# Nanobody against an ATP-grasp domain: the helix-and-strand site

## The patch and the starting pose

The target is an ATP-grasp domain-containing protein from an unclassified Candidatus Bathyarchaeota archaeon, and the sequence here may be one domain of it. The binder is a nanobody of 123 residues. Structures and changes in binding alike are computed; nothing on this page has been measured. Residues are numbered straight along each chain, not by an antibody scheme.

Target sequence: MDILYRLQRLGLYVINPPEAIEHCVDKYDLLAILEDNGIPVPCTAVTENVDEALKAFNELGEDVIVKPIFGSRGIGSTRLKDPEIASTISRAITFYHGVIYLQEFVHHGFSDIRAFVVGDRVVAAMRRVANSWKTNYSQGARPEPLRLDKSMEEMAIKSAKLIECKIAGVDILESPRGPLVVEVNSQPGWRGLQSVTRVNIADEIVDFVLSELKK

Starting binder sequence: QVQLQESGGGLVQAGGSLRLSCAASERTFIFHAMGWFRQAPGREREFLAQIRWSTGITYYAESVKDRTTISRDNAKNTVYLEMNNLNADDTGIYFCAADIIIGRSYGDRKDYWGQGTQVTVSS

In silico complex, binder last:
């Protein structure tokens, strides 16, 4: 099972162009591309400077998530509400020549949405429900089946297309000001999503890849 | 600390053109956008133009869009404003501004401001 899963993910790496993979890995560049094209995103700052990080912490409402810029699945993310802790963490990151990535904390009710995009369609979607603000499946969030409304489906498809990602997992937070796209993953896992959909996600991926290879 | 330095202001004849420059003092910044504002005496600061640092996508105020161009030189950490067909209403202090936060609407809310450069349009 794990070997087959890894082989399928390698196929995703081959079908998605290098630029799409680079956009998804560079979380700041991803959000910037989406915002430029009218897709709402959480307010985010990235800097190598402590004073700029503290300014951003204040401007983001003094309730932020510090994220590792190259991590995934919420690993290493920390919620900060204290300016002195934000200062200490920012100095620690810069001491090791790291990049400070701050994002506003979105009040999302301990859930988020994963939309699985293949080509120009959302083939399946789920809500991930957790006991805390970390809602990734890899952090123990529980999948629930979800039918996206049309506007959210279009947002997910547009997000993947804008970064040239042909197969993607799109993460959406529901917020008081509407849905926000927080991530587009060019190498999405689908184990949790498969548990709550009748759609055979692996077959959708294989069929799409085969259709693209005939071009 | 980052400082924004405007240059290119001064006295200009009506019907003429201006070219302003704004250079950022440090290279450690990851700017989201840079832009230009102006303020006439006794009036509120007015948005003119903004450019997205990474993509080069531009936004213009409707009042000036047909005679204004914003551009950037990433290697020099510099943004430029060109404006043609000047008139007396274009007299004011022109400010460079920069934003390090994405996800905001563009407009008059910026994280860094230059000191401003005076532009005076004479008849």

The nanobody sits on a patch built from two target helices, one running through Tyr28 to Asp36 and the other through Asp51 to Leu60, with the strand Thr44 to Thr47 and the loop before it. The patch mixes greasy residues with many acids.

In the starting model, CDR2 faces the first helix: binder Arg52 forms salt bridges with target Glu35 and Asp36, Thr55 hydrogen-bonds to Asp36, and Ile57 rests against Asp36. CDR3 does most of the burying. Binder Ile101 lies against target Cys43, Glu59 and Leu60, while Ile102 covers Tyr28, Leu31 and Thr44 and pairs backbone to backbone with Thr44. The backbone of binder Gly103 hydrogen-bonds to target Glu35, and Arg104 forms a salt bridge with Glu59. Asp111 and Tyr112 lie over target Lys55. From CDR1, Phe29 touches target Glu52, Ile30 touches Tyr28, and His32 hydrogen-bonds to Glu35.

Each round below is compared with the parent sequence, meaning the best design so far.

## CDR1 and CDR2 along the first helix

**Round 1** carries Ile30Ser/Ser54Lys/Ile102Met, and the predicted consequence is that binding improves. Binder Ile30 rested on target Tyr28; Ser30 instead sits against Thr47 and hydrogen-bonds to Glu52. Met102 keeps the contacts and backbone pairing of Ile102 and adds target Ala32 and Glu35. Lys54 has no steady contact. The longer methionine probably covers more of the helix, though the three mutations cannot be separated. All three enter the parent sequence.

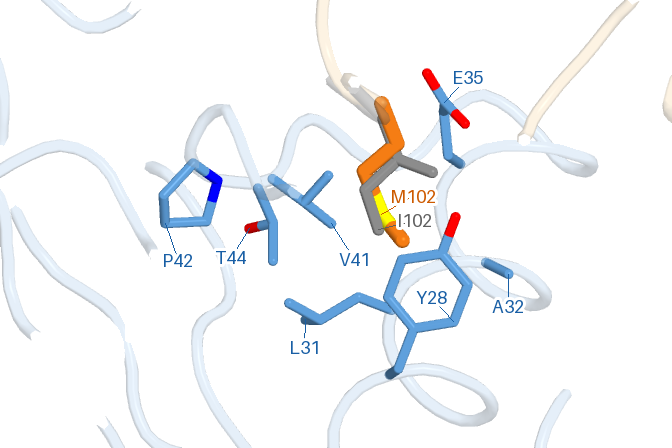
Ile102Met in close-up, old side chain gray and new one orange, with target residues Tyr28, Leu31, Ala32, Glu35, Val41, Pro42 and Thr44 in blue. Each close-up shows one of several predicted models, with close polar atoms joined by dashes; the description keeps to bonds found in a majority of the models.

**Round 2** alters the binder by Phe31Ile/Ile57Val, and its grip on the target is predicted to tighten. Residue 31 touches nothing on the target before or after. Val57 rests on target Asp36 just as Ile57 did, and binder Phe29 gains a contact with Thr47. These small shifts do not really explain the gain. Both mutations are kept.

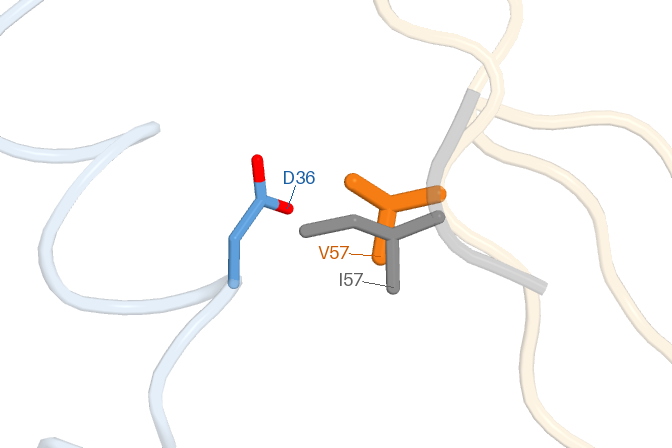
Ile57Val beside target Asp36.

**Round 3** logs Ser30Gln/Val57Phe. Predicted affinity for the target: much worsened. Binder Ser30 had a contact with target Thr47 and a hydrogen bond to Glu52; Gln30 only grazes Val46. Phe57 has just a glancing contact with Asp36, where Val57 sat firmly. Lys54 picks up a salt bridge with target Asp29, but this does not rescue the design. Both new side chains are larger, and the likeliest reading is that they fit poorly here. The parent sequence stands.

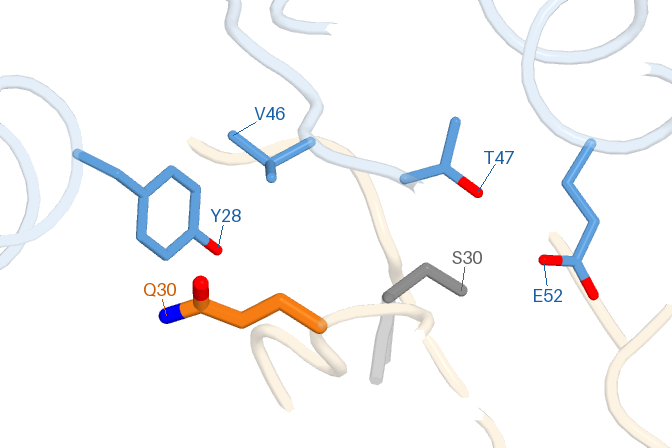
Ser30Gln with target residues Tyr28, Val46, Thr47 and Glu52.

## CDR3 over the second helix

**Round 4** tests Ile100Tyr/Tyr112Glu, and the variant's affinity for the target is predicted to be lower than the parent's. Binder Ile100 made light contacts with target Thr44, Ala45, Glu52 and Ala56; Tyr100 keeps only the first two. At 112, tyrosine lay on Lys55 and hydrogen-bonded to Glu52, whereas glutamate forms a salt bridge with Lys55. That new charge pair evidently does not pay for the rest of the change, but the contacts do not show which mutation costs more. Neither is kept.

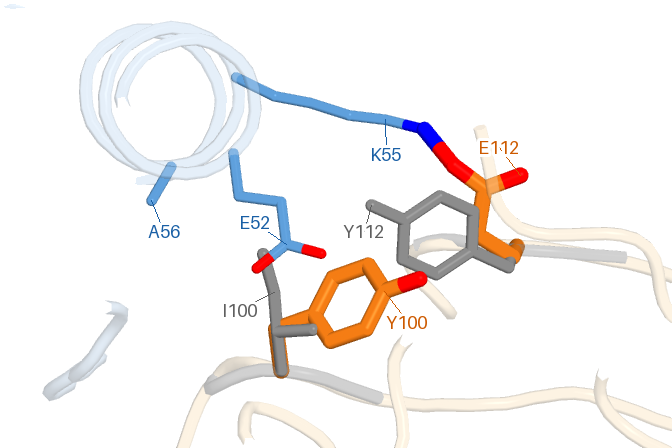
Ile100Tyr and Tyr112Glu with target residues Glu52, Lys55 and Ala56.

**Round 5** brings Thr28Asn/Phe29His/Ile101Thr, and binding-wise the variant is predicted to be impaired. Binder Phe29 lay against target Val46, Thr47, Glu48 and Val99; His29 has no steady contact, and Asn28 loses a faint touch on Glu52. Thr101 stays near Cys43 and gains Thr44, but gives up Glu59 and Leu60, and the salt bridge from Arg104 to Glu59 goes too. A plausible cause is that threonine, smaller and more polar than isoleucine, fills the greasy contact less well. The parent sequence is unchanged.

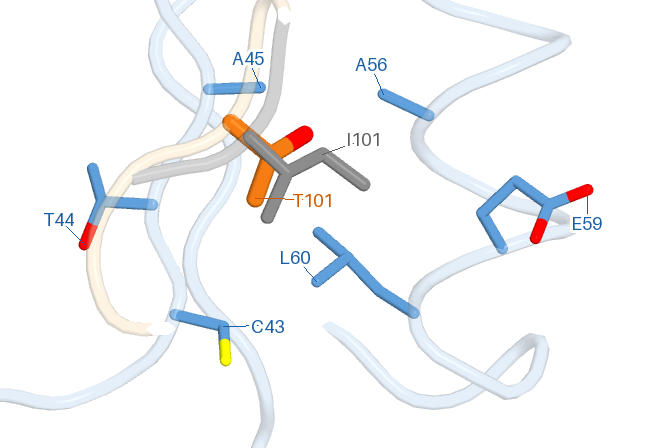
Ile101Thr with target residues Cys43, Thr44, Ala45, Ala56, Glu59 and Leu60.

**Round 6** carries Thr55Ser/Ser105Glu, and the predicted consequence is that binding improves. In the parent model, binder Thr55 has slipped to a light touch on target Asp36; Ser55 forms a hydrogen bond with it. Residue 105 contacts nothing on the target in either form. Tyr112 loses its hydrogen bond to Glu52, so that bond is not a requirement. The smaller serine may simply sit better beside the acid, though Ser105Glu came along untested on its own. Both mutations join the parent sequence.

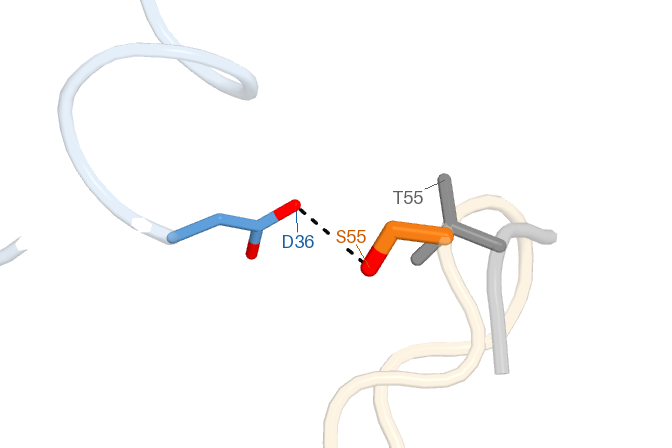
Thr55Ser beside target Asp36.

## The middle and end of CDR3, with CDR1 alongside

**Round 7** alters the binder by Phe29Val/Ser30Phe/Gly103Asp, and its grip on the target is predicted to loosen badly. Val29 drops all the contacts of Phe29. Phe30 rests on target Val46 but loses Thr47 and the hydrogen bond to Glu52. Asp103 lies against Cys43, and the backbone hydrogen bond from residue 103 to Glu35 is gone, as is the one from His32. Glycine has no side chain, so adding one at 103 may crowd the interface; the three mutations remain entangled. The parent sequence stays.

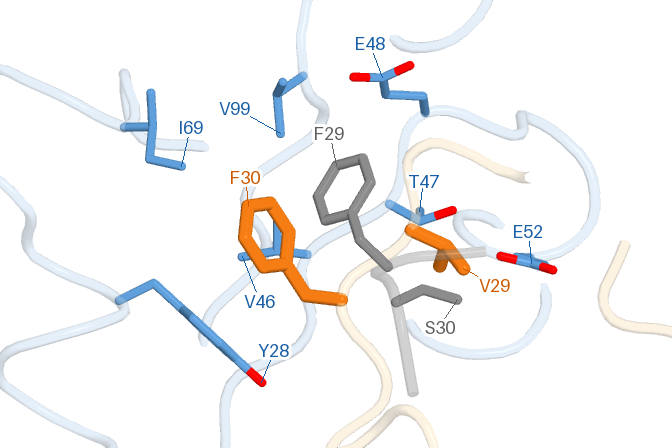
Phe29Val and Ser30Phe with target residues Tyr28, Val46, Thr47, Glu48, Glu52, Ile69 and Val99.

**Round 8** logs Ser30Arg/Asp111Glu. Predicted affinity for the target: much worsened. The model no longer places this variant reliably on the target, so its new contacts cannot be read. What is at stake is clear from the parent: Ser30 with target Thr47 and Glu52, and Asp111, which lies on Lys55 and hydrogen-bonds to it through its backbone, but sits close to the like-charged Glu59. Glutamate keeps that charge on a longer side chain, so it offers no obvious relief. Neither mutation is kept.

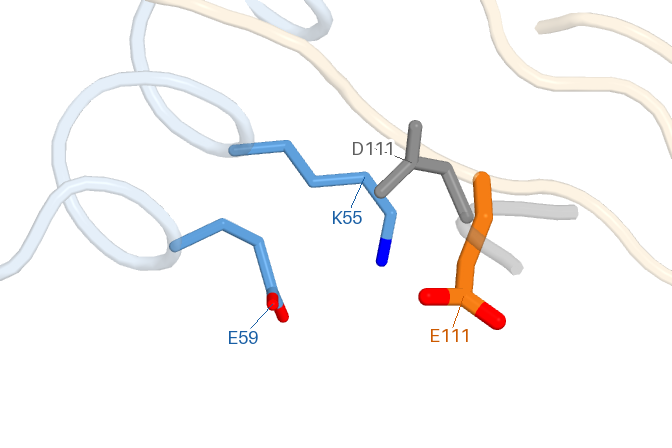
Asp111Glu laid onto the earlier design's pose, with target residues Lys55 and Glu59.

**Round 9** tests Phe29Ala/Tyr112Phe, and the variant's affinity is predicted to be about the same as the parent's. Ala29 makes none of the contacts Phe29 had with target Val46, Thr47, Glu48 and Val99, yet little seems to be lost. Phe112 lies on Lys55 as Tyr112 did, which suggests that the aromatic ring matters more there than the hydroxyl. A hidden trade between the two mutations is possible. With no gain, the parent sequence is retained.

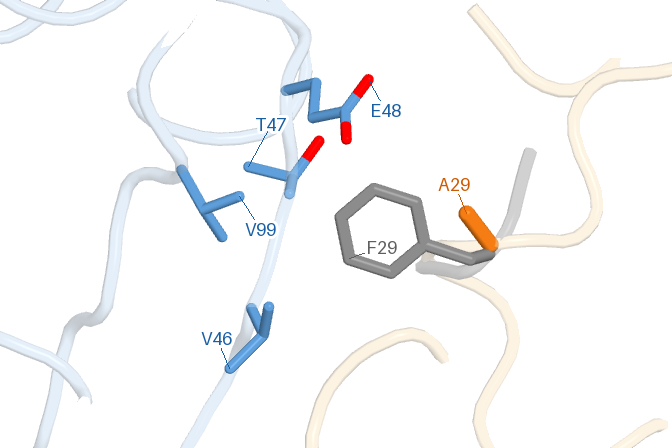
Phe29Ala with target residues Val46, Thr47, Glu48 and Val99.

**Round 10** brings Gly103His/Tyr112Gln, and binding-wise the variant is predicted to be severely impaired. The predicted complex falls apart as a trustworthy pose, so only the parent's contacts can be discussed: the backbone of Gly103 hydrogen-bonding to target Glu35, and Tyr112 lying on Lys55. Histidine adds bulk where there was none, and glutamine removes the aromatic ring. Either could be responsible. The parent sequence stands.

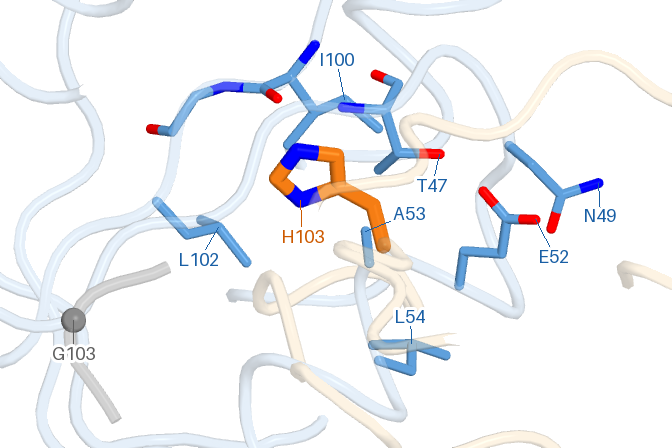
Gly103His laid onto the earlier design's pose, with target residues Thr47, Asn49, Glu52, Ala53, Leu54, Ile100, Tyr101 and Leu102.

**Round 11** carries Tyr106Asn/Asp111Ser, and the predicted consequence is that binding worsens sharply. Again the variant has no dependable placement. Binder Tyr106 touches no target residue in the parent, so direct contacts cannot explain any harm from changing it; it might instead help hold the loop in shape. Ser111 removes the charge near target Glu59, but its effect is hidden by its partner. Neither mutation is carried forward.

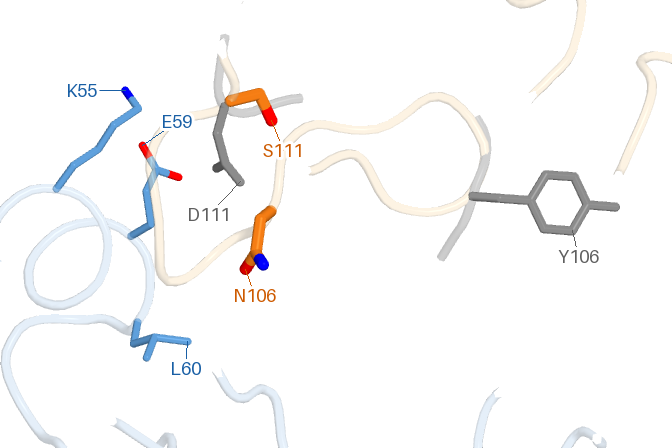
Tyr106Asn and Asp111Ser laid onto the earlier design's pose, with target residues Lys55, Glu59 and Leu60.

**Round 12** alters the binder by Ile101Val/Gly103Val, and its grip on the target is predicted to loosen badly. No reliable pose emerges. In the parent, Ile101 reaches target Cys43, Ala56, Glu59 and Leu60, and the backbone of Gly103 bonds to Glu35. Valine is only slightly smaller than isoleucine but much bulkier than glycine, so crowding at 103 is the more natural suspect, not a proven one. The parent sequence is unchanged.

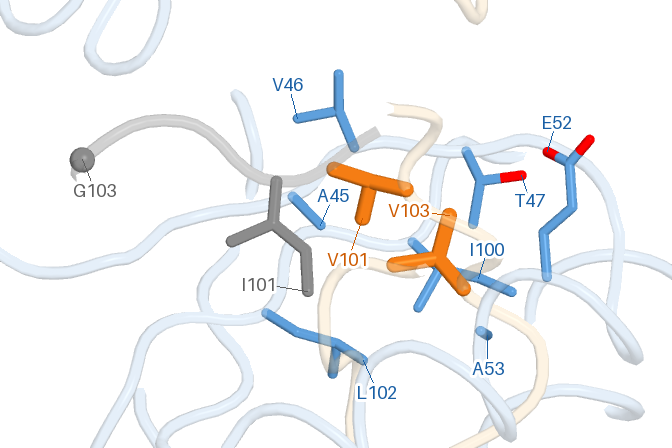
Ile101Val and Gly103Val laid onto the earlier design's pose, with target residues Ala45, Val46, Thr47, Glu52, Ala53, Ile100 and Leu102.

## The Lys55 and Glu59 corner

**Round 13** logs Lys110Met/Asp111Ser. Predicted affinity for the target: improved. Residue 110 has no steady target contact in either form. Ser111 keeps the backbone hydrogen bond to target Lys55 and now hydrogen-bonds to Glu59, where Asp111 brought a second negative charge close to it. Removing that repulsion is a reasonable explanation. Since Asp111Ser is tolerated here, suspicion for round 11 shifts towards Tyr106Asn, although Lys110Met may also help. Both mutations enter the parent sequence.

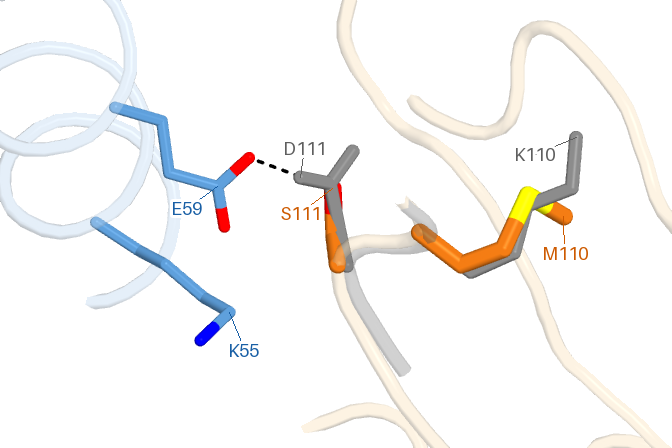
Lys110Met and Asp111Ser with target residues Lys55 and Glu59.

**Round 14** tests Ile100Tyr/Ile101Pro, and the variant's affinity for the target is predicted to be far lower than the parent's. Tyr100 swaps contacts with target Lys55 and Ala56 for a contact and a hydrogen bond with Glu52. Pro101 keeps only Leu60, losing Cys43, Ala56 and Glu59. The lost greasy coverage at 101 probably outweighs the new polar bond at 100, but the pair was not split. The parent sequence stays.

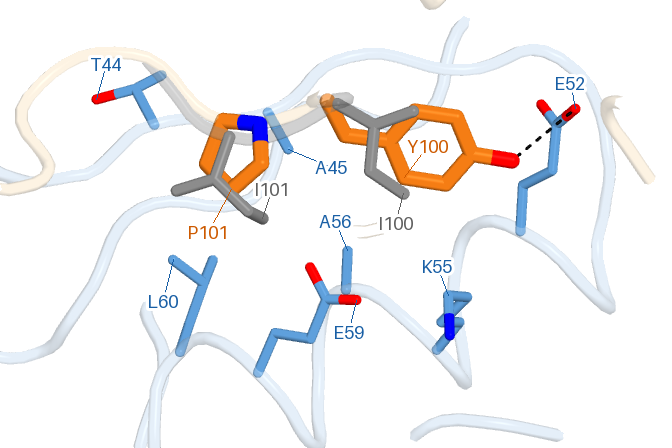
Ile100Tyr and Ile101Pro with target residues Thr44, Ala45, Glu52, Lys55, Ala56, Glu59 and Leu60.

**Round 15** brings Val57Ile/Met102Val/Ser111Asp, and binding-wise the variant is predicted to be impaired. Ile57 still rests on target Asp36. Val102 keeps the backbone pairing with Thr44 but loses side-chain contact with Val41 and Thr44. Asp111 again sits near Glu59 with the same charge, and the serine's hydrogen bond is gone, even as binder Arg109 gains a salt bridge with Glu59. Shorter reach at 102 and renewed repulsion at 111 both fit the result. None of the three is kept.

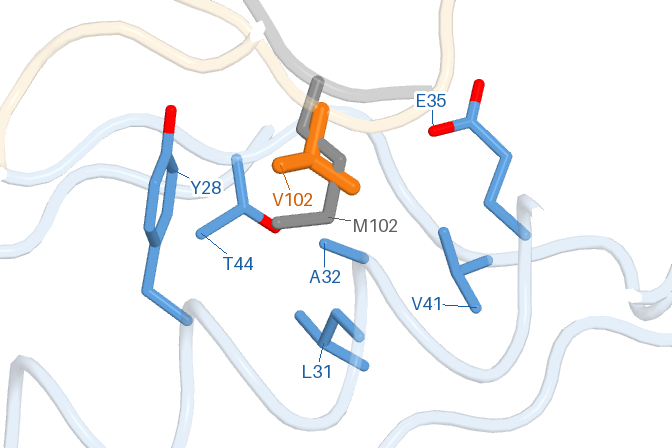
Met102Val with target residues Tyr28, Leu31, Ala32, Glu35, Val41 and Thr44.

## CDR2 facing the acids

**Round 16** carries Arg52Tyr/Lys54Asn/Ser55Trp, and the predicted consequence is that binding worsens. Tyr52 still lies against target Glu35 and Asp36 but cannot form the salt bridges of Arg52. Asn54 trades a salt bridge with Asp29 for a faint touch on Ala32. Trp55 covers Ile33 and Asp36, losing the serine's hydrogen bond to Asp36. Losing positive charge opposite these acids is a likely contributor, with the shares unknown. The parent sequence stands.

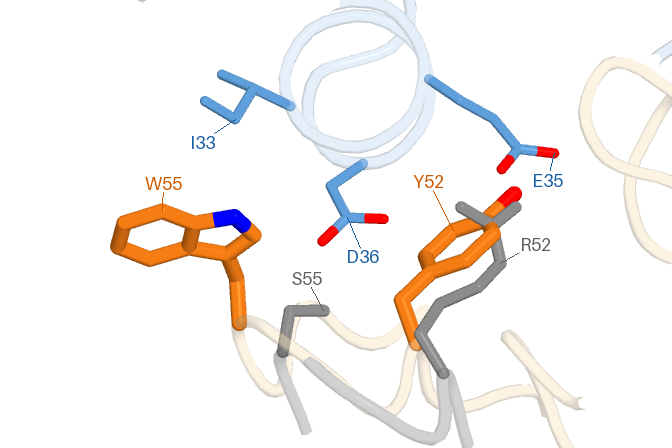
Arg52Tyr and Ser55Trp with target residues Ile33, Glu35 and Asp36.

**Round 17** alters the binder by Ser30Leu/Lys54Gly, and its grip on the target is predicted to loosen. Leu30 lies on target Thr47 and Glu52 but has no hydrogen bond to offer Glu52, and neighbouring Phe29 loses Val46 and Thr47. Gly54 gives up the salt bridge with Asp29. A greasy side chain beside an acid is a plausible part of the cost. Neither mutation is kept.

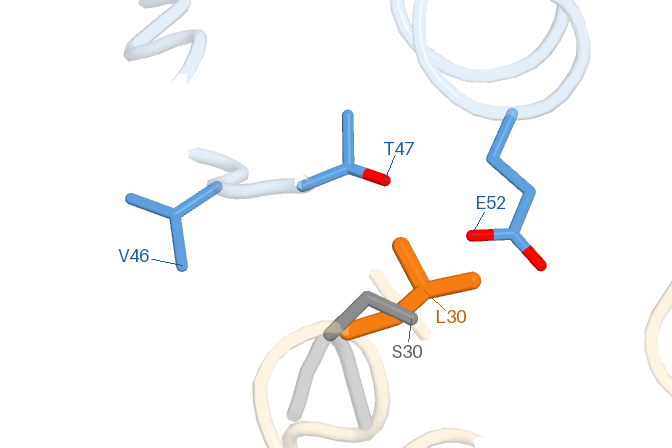
Ser30Leu with target residues Val46, Thr47 and Glu52.

**Round 18** logs Lys54Gln/Arg109Tyr. Predicted affinity for the target: maintained, near enough. Gln54 loses the salt bridge with target Asp29, and Tyr109 loses a faint touch on Glu59, while binder Ile100 gains Glu52. The Lys54 salt bridge therefore looks dispensable, unless the other change hides its loss. The parent sequence is retained.

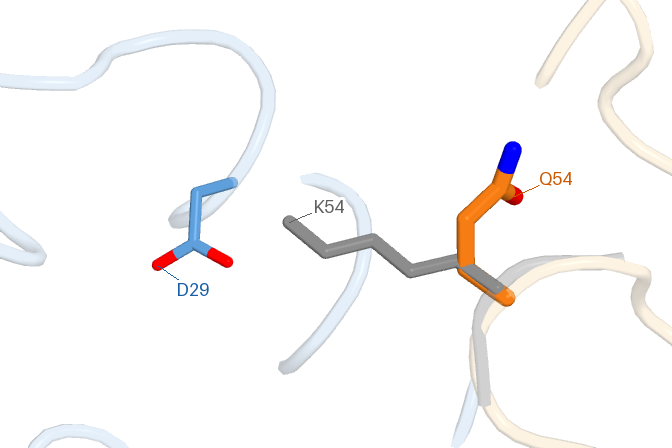
Lys54Gln beside target Asp29.

The best design overall is thus the one from round 13, predicted to bind far better than the starting design.

Final binder sequence: QVQLQESGGGLVQAGGSLRLSCAASERTFSIHAMGWFRQAPGREREFLAQIRWKSGVTYYAESVKDRTTISRDNAKNTVYLEMNNLNADDTGIYFCAADIIMGREYGDRMSYWGQGTQVTVSS

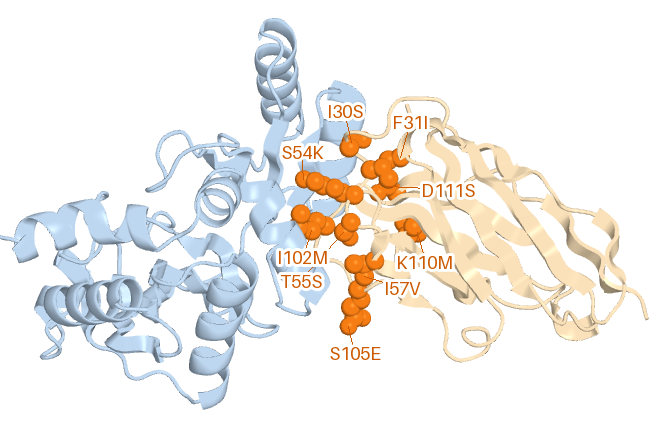
The whole final complex, target pale blue and binder pale orange, with the side chains that differ from the start shown as orange spheres.

## What this target wants from a binder

The predictions favor a greasy CDR3 centre framed by polar and positive groups. Position 101 wants isoleucine, against target Cys43, Ala56, Glu59 and Leu60: threonine, valine and proline all came in losing combinations. Position 102 favors a long, flexible methionine over the first helix. Position 103 is best left as glycine; aspartate, histidine and valine each accompanied a large predicted loss, though never alone.

Opposite target Glu35 and Asp36, the predictions favor arginine at 52, a small serine at 55 and a compact valine at 57. Serine also suits position 30, near Thr47 and Glu52; glutamine, phenylalanine, arginine and leucine all appeared in weaker variants. At 111, a small neutral serine looks better than an acid beside Glu59, provided the rest of the loop is respected. An aromatic ring at 112 suits Lys55, with or without its hydroxyl.

Some positions look forgiving. Phe29 and Lys54 make visible contacts, yet each could be replaced in a pair that held its predicted affinity. The things to avoid are extra bulk at 103, added acids near Glu59, and loss of the positive charge at 52. Tyr106 also deserves caution, even though it touches nothing on the target.